A glutamate on a helix of the target, a bacterial DUF2237 domain-containing protein, stands out in the site that this nanobody covers: three residues of the binder's CDR2 loop hydrogen-bond to it. All structures and binding effects described here are inferred by computation, not observed.

Target sequence: MEMDESINVFGEALVGCGGDPVTGFFRDNKCNTSPQDVGSHTICIEASQQFLEFSRFKGNDLSTPRPEFNFDGIKPGDTWCLCAERWLEAYQGDRAPRVHLRKTHIKALEVVPIEILKKYALDLS

Starting nanobody, numbered sequentially along the chain: QVQLQESGGGLVQPGGSLRLSCAASGFTFSDYAMSWVRQAPGEGREWVSWITAYSGKIYYADSVKGRFTIARDNVKNTLYLLMDSLKSDDTAVYYCARIINNDVVPTPERYWGQGTQVTVSS

Folding the sequences together gives this model.
């Protein structure tokens, strides 16, 4: 399984997204991806209560602990490498969480235009 | 209950074409990524192609690129696979599969149809 080059949406080195719980398609705490990453787990979010409730409703429950997968659940304020299709789903439902653009892989732009992501960015000055 | 029903398989000569269909019911079809997977006799299942729910991105296995086309019709709740330039190596049972993208579970959930046989023989 080949990992795509580790570059953020600005063409710079991809910054790590989290630490607890461990995130990323490769579980390396970076939002890296590969051609086999069906969901495009490329968007580093900061979870909100509103998003977590929406995500549970749509079948991507991030709140409930899953000990069999070493997953303790995500609380509001936690970071996570979210499936880009799930971010787009949430955006279309007016429930999208804020994002860290420097921690978001450039491949996310194949799913969500940069101008949309910028509206939700936490790391623009 | 989730139902996926494949059709359109058959016997074709090398170089021929077929169009497979997968009728879906029991779920909101437009909310799910969908895929085609095939299994040749005595072999494991090989993914062929998939299409996303929202962005419309399409992916193909290298073995079928340029020959196969996946499409979905969210009005008719139907997934299609147009197969051109068929080869003997394409002989397999073809399955339609629903994909659920899940950030916690490493492998996306899949629900499989019954399959339709494609046989490419000279």
């Amino acid at each position: 399984m080949e990992m795509d080059e580790s570059i953020n949406v600005f063409g710079e080195a991809l910054v790590g997204c989290g630490g607890d719980p461990v995130t990323g398609f490769f579980r390396d705490n970076k939002c890296n991806t590969s051609p086999q990453d069906v969901g495009s787990h490329t968007i580093c979010i900061e979870a909100s209560q509103q998003f977590l409730e929406f995500s549970r409703f749509k079948g991507n429950d991030l709140s409930t602990p899953r000990p069999e997968f070493n997953f303790d659940g995500i609380k509001p304020g936690d970071t996570w490498c979210l499936c880009a299709e799930r971010w787009l789903e949430a955006y279309q439902g007016d429930r999208a969480p804020r994002v860290h653009l420097r921690k978001t892989h450039i491949k996310a732009l194949e799913v969500v235009p940069i101008e949309i992501l910028k509206k939700y960015a936490l790391d623009l000055s | 209950q989730v139902q996926l029903q494949e059709s359109g398989g058959g016997l074709v000569q090398p170089g021929g074409s077929l169009r497979l269909s997968c009728a879906a019911s029991g779920f909101t079809f437009s909310d799910y990524a969908m895929s085609w997977v095939r299994q040749a006799p005595g072999e494991g299942r090989e993914w062929v192609s998939w299409i996303t729910a929202y962005s419309g991105k399409i992916y193909y296995a290298d073995s079928v690129k340029g020959r196969f086309t996946i499409a979905r019709d969210n009005v008719k709740n139907t997934l299609y696979l147009l197969m051109d330039s068929l080869k003997s190596d394409d002989t397999a049972v073809y399955y339609c599969a629903r994909i659920i993208n899940n950030d916690v579970v490493p492998t996306p959930e899949r629900y499989w149809g019954q399959g339709t046989q494609v046989t490419v023989s000279s």

That glutamate is target E85, and its binder partners are T52, Y54 and S55. In CDR3, binder D103 sits among target N60, W80, L82 and C83, while binder V104, V105 and P106 rest against target F69. Each round modifies the best design so far and is compared with it.

## Round 1: Positions 50 and 55

With W50→M/S55→N, predicted affinity is much lower. Originally, the tryptophan covers target V38, while the serine hydrogen-bonds to target E85 and touches target V111. The variant cannot be placed reliably, and the effects of its two changes cannot be separated.

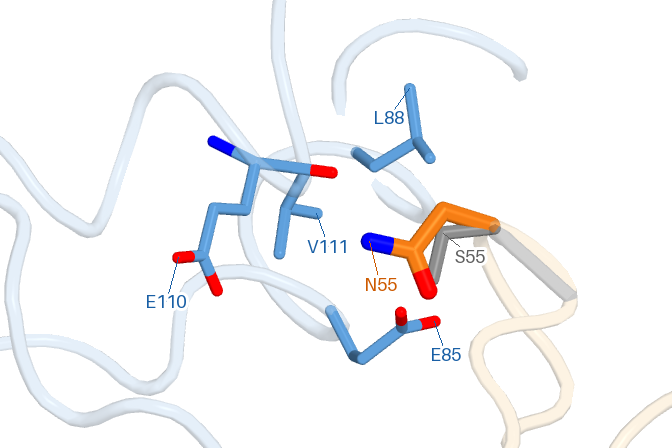
S55→N laid onto the earlier pose, with the old side chain gray, the new one orange, and target E85, L88, E110 and V111 blue. Here and below, any dashes link polar atoms that lie close in one sampled model; some don't hold up in repeat predictions, and the text doesn't count them.

## Round 2: Position 101

N101→L gives higher predicted affinity and is carried forward. This CDR3 residue keeps its backbone hydrogen bond to target R86, while its packing shifts from target C83 to E85. Elsewhere, binder Y54 and P108 gain contacts with target Q92 and V38, respectively. Leucine probably suits the hydrocarbon part of the glutamate side chain better than a polar amide does.

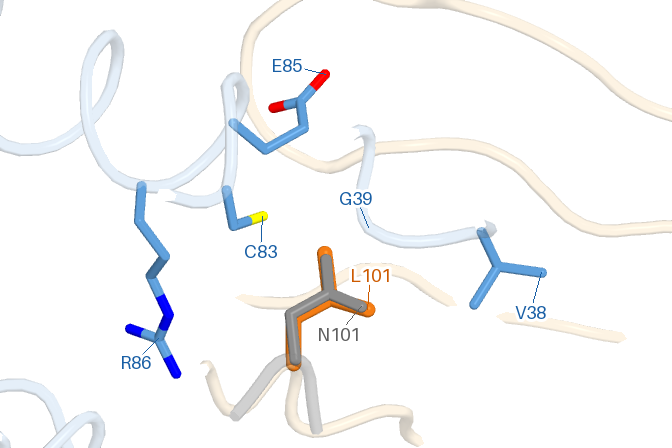
N101→L beside target V38, C83, E85 and R86.

## Round 3: Position 101

After L101→W, predicted affinity is far lower. Leucine fits against target E85, whereas tryptophan yields no dependable model of the complex. Its rigid double ring is probably too large for the space, and leucine stays.

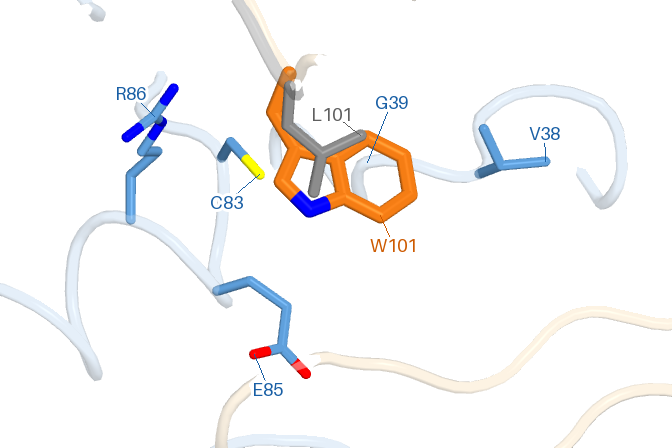
L101→W near target V38, G39, E85 and R86.

## Round 4: Positions 52 and 102

Predicted affinity is higher for T52→N/N102→L, and both changes are kept. Asparagine preserves threonine's hydrogen bond and packing with target E85. Binder residue 102, previously only grazing the target, now makes a backbone hydrogen bond to target H41, and binder P106 reaches target F25. This suggests a better-seated CDR3, although neither change is tested alone.

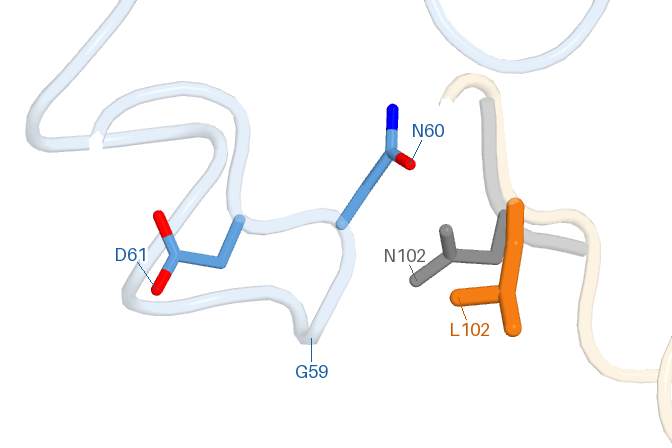
N102→L alongside target G59, N60 and D61.

## Round 5: Positions 101 and 103

L101→Y/D103→G leaves predicted affinity much lower, with no trustworthy pose. Glycine removes an aspartate side chain that hydrogen-bonds to target N60, W80 and the C83 backbone. Tyrosine puts a ring where leucine lies against target V38, G39 and E85. Lost bonds, crowding or both could be responsible.

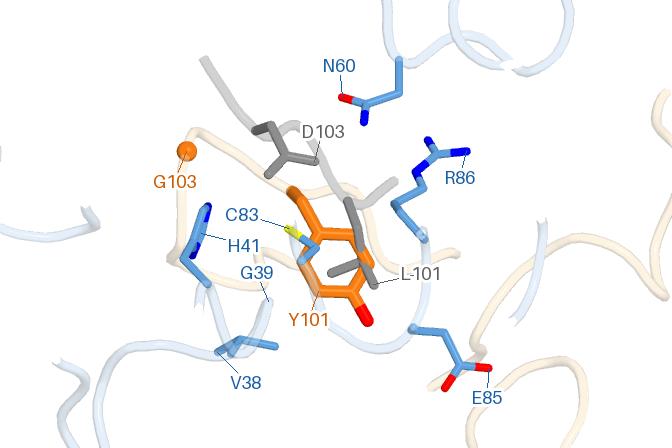
L101→Y/D103→G laid onto the earlier pose, with target V38, N60, C83 and E85.

## Round 6: Positions 52, 57 and 101

N52→T/K57→R/L101→I has higher predicted affinity and becomes the best design so far. The restored threonine still bonds to target E85. Where lysine leaned on target E110, arginine forms a salt bridge with target E85 and hydrogen-bonds to the target backbone at D37 and V38. Its broad guanidinium group can serve several acceptors at once.

Isoleucine retains leucine's contacts and adds target C83. Binder I99 gains packing against target V38, as does binder D103 against target L62. Together, these gains appear to outweigh the contacts that binder A53 and Y54 lose with target E85.

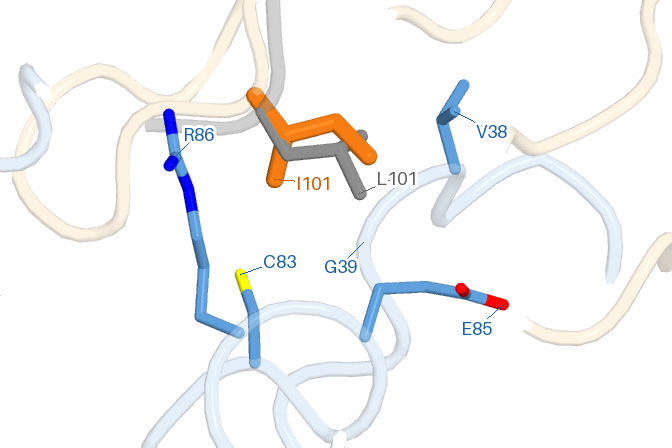
L101→I among target V38, G39, C83, E85 and R86.

## Round 7: Positions 54 and 59

With Y54→R/Y59→R, predicted affinity is about the same, so both tyrosines stay. The arginines form salt bridges with target E89 and E110, respectively. However, binder R54 approaches the like charge of target K58, position 59 gives up packing against target P35 and Q36, and binder S55 and R57 lose some hydrogen bonding. Gains and costs seem to cancel.

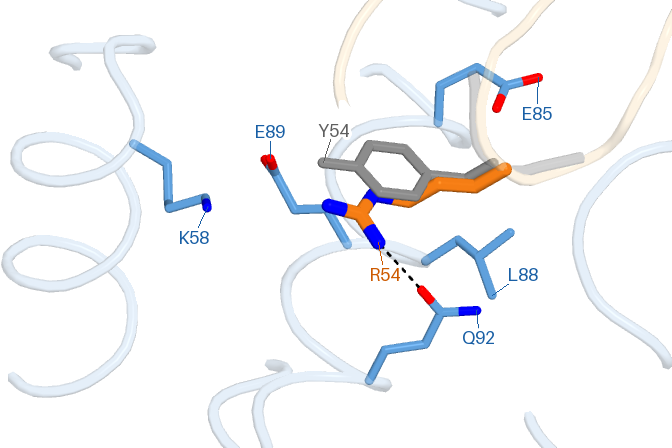
Y54→R with target K58, L88, E89 and Q92.

## Round 8: Positions 54, 55 and 102

Predicted affinity is far lower after Y54→R/S55→N/L102→G. Arginine pairs with target E89 but leaves target L88. Asparagine keeps a side-chain bond to target E85, yet loses serine's backbone bond there and its contact with target V111. Binder residue 102 makes little contact before or after. Binder D31, T52 and P108 also lose interactions, suggesting a wider loosening that cannot be assigned to one change.

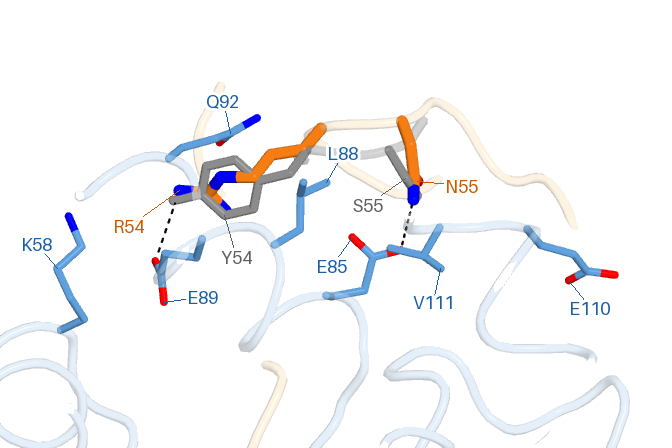
Y54→R/S55→N near target E85, L88, E89 and V111.

## Round 9: Positions 59, 103 and 108

For Y59→R/D103→I/P108→D, predicted affinity is much lower, and no reliable pose emerges. Isoleucine cannot reproduce the side-chain hydrogen bonds of binder D103, and the new aspartate puts a charge where proline touched nonpolar target V38. Either could hurt, as might losing the tyrosine against target P35 and Q36.

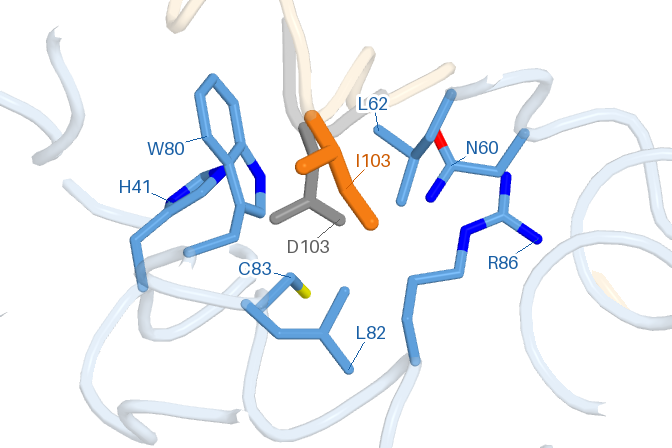
D103→I amid target N60, L62, W80, L82 and C83.

## Round 10: Positions 54, 103 and 104

Y54→N/D103→T/V104→S results in far lower predicted affinity. The tyrosine had covered target L88 and E89, and the valine target R66 and F71. Smaller polar replacements probably pack less well, and threonine may not match aspartate's bonding, but the model is too uncertain to show new contacts.

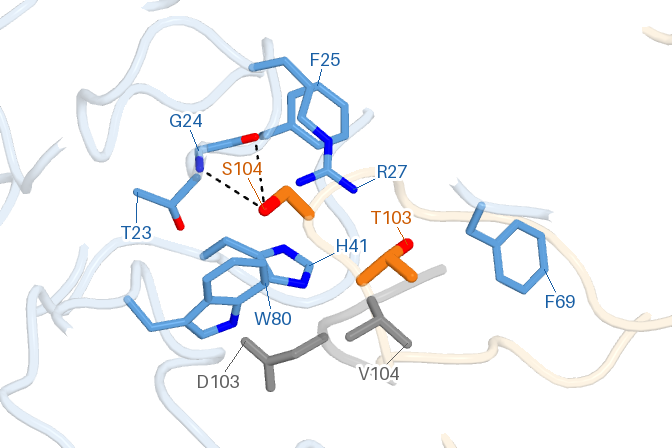
D103→T/V104→S with target F25, R27, H41, F69 and W80.

## Round 11: Position 57

The single change R57→E makes predicted affinity much lower. The salt bridge to target E85 and the bonds to the target's D37 and V38 backbone vanish, and the new glutamate lies against target E110. Binder I99 and I101 also lose packing, although binder Y54 regains contact with target E85. This acidic patch accommodates lysine and arginine but probably repels another carboxylate.

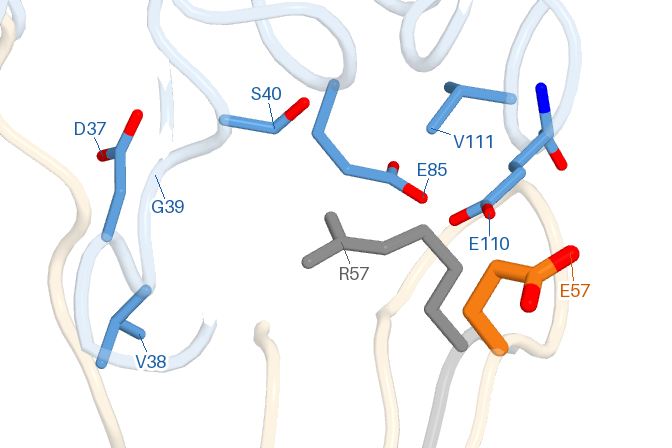
R57→E beside target D37, V38, E85 and E110.

## Round 12: Positions 31, 59 and 103

Predicted affinity is far lower with D31→T/Y59→F/D103→I, and the binder's placement is uncertain. Threonine cannot keep the CDR1 salt bridge to target K58, while phenylalanine retains a ring for packing. Every variant lacking binder D103 has fared similarly, which implicates its hydrogen bonds, though it has never been changed alone.

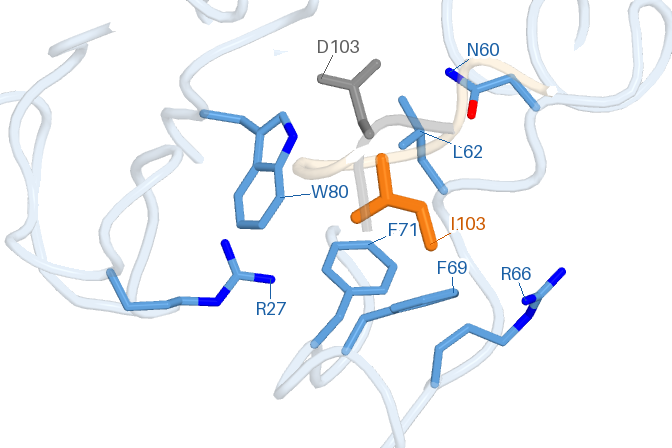
D103→I near target R27, N60, L62 and W80.

## Round 13: Position 104

V104→I leaves predicted affinity essentially unchanged and is not kept. Isoleucine preserves the backbone bond to target R27 and the packing against target R66 and F71, and also reaches target F69 and W80. The contacts do not explain why this brings no gain.

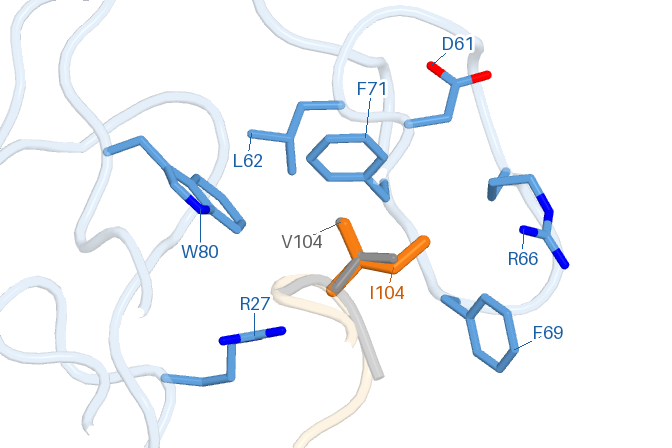
V104→I among target R27, R66, F69, F71 and W80.

## Round 14: Positions 50 and 105

With W50→D/V105→G, predicted affinity is lower. The smaller residues scarcely reach target V38 and F69, which their predecessors covered. Binder R57 also trades its bonds to target D37, V38 and E85 for a salt bridge with target E110. Reduced hydrophobic burial and this rearrangement may both contribute.

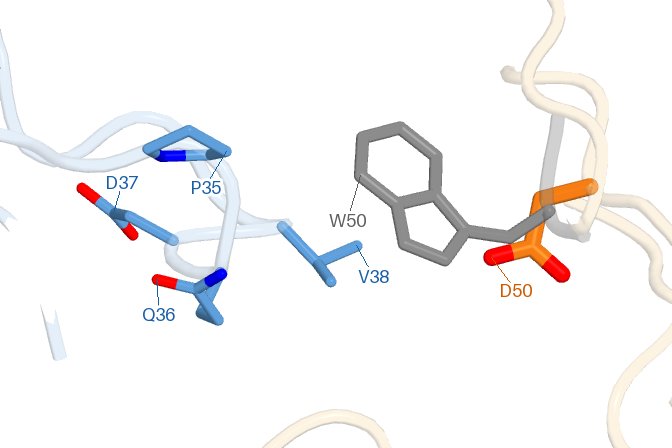
W50→D alongside target P35, Q36, D37 and V38.

## Round 15: Position 105

Predicted affinity holds roughly level after V105→L, so valine stays. Both side chains rest on target F69, while binder D103 and P108 lose contact with target L62 and V38, respectively. Extra bulk apparently offers little here.

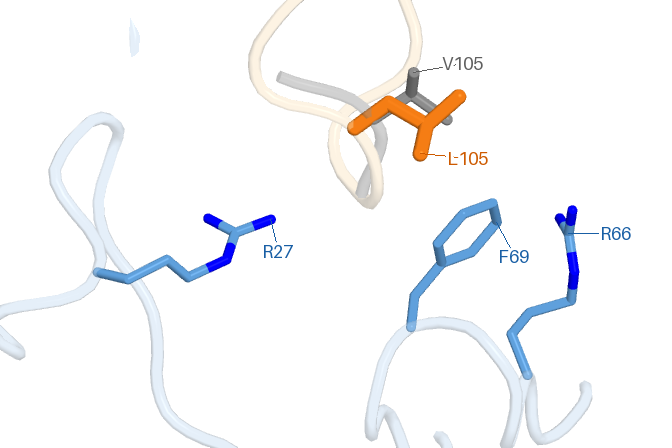
V105→L beside target R27, R66 and F69.

## Round 16: Positions 59 and 104

Y59→D/V104→Q gives lower predicted affinity. Aspartate loses most of tyrosine's contact with target P35 and Q36. Glutamine adds a hydrogen bond to the backbone of target D61 but no longer lies against target R66. Binder I99 and I101 also slip off target V38, and binder R57 off target D37, so the new bond seems insufficient compensation.

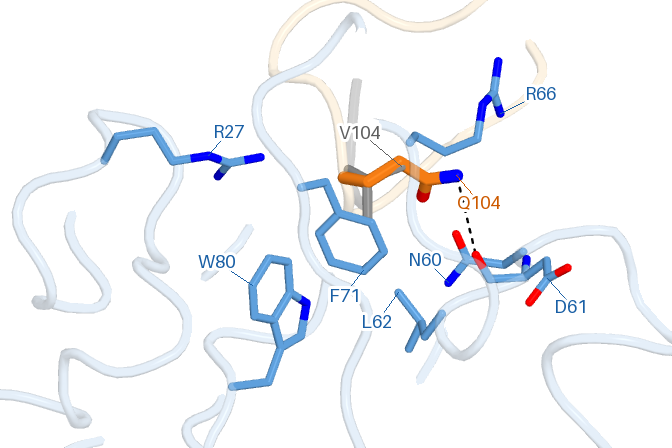
V104→Q with target R27, D61, R66 and F71.

## The best design and what the site favors

The best design overall comes from round 6. It differs from the start by K57→R/N101→I/N102→L, with much higher predicted affinity and a confidently modelled interface.

Final sequence: QVQLQESGGGLVQPGGSLRLSCAASGFTFSDYAMSWVRQAPGEGREWVSWITAYSGRIYYADSVKGRFTIARDNVKNTLYLLMDSLKSDDTAVYYCARIIILDVVPTPERYWGQGTQVTVSS

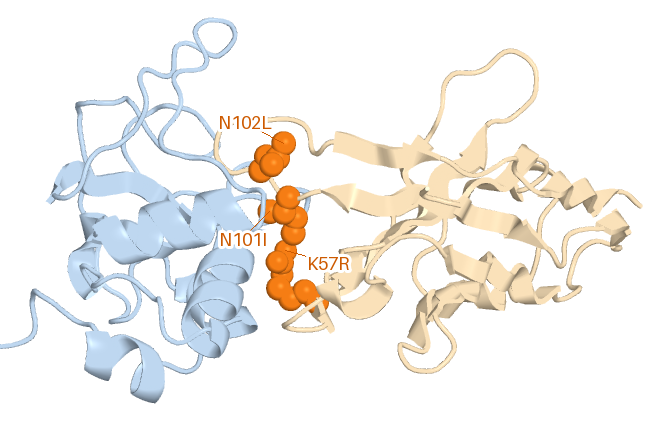
The whole final complex, with the target pale blue, the binder pale orange and side chains that differ from the start as orange spheres.

The predictions favor a binder that surrounds target E85 with hydrogen-bond donors: threonine or asparagine at 52, serine at 55 and positively charged arginine at 57. In CDR3, they favor leucine or isoleucine at 101 and aspartate at 103, bonded to target N60, W80 and C83. Binder L102 accompanies a predicted gain but makes little direct contact.

Around this core, the preferred binder has aromatic residues at 50 and 59 against the target loop from P35 to V38, and modest aliphatic residues at 104 and 105 against target F71 and F69. Variants with extra salt bridges from 54 and 59 show no net predicted gain. The clearest things to avoid are a bulky ring at 101 and a negative charge at 57. Combined changes also argue against replacing binder D103 or exchanging the packing residues for small or polar ones.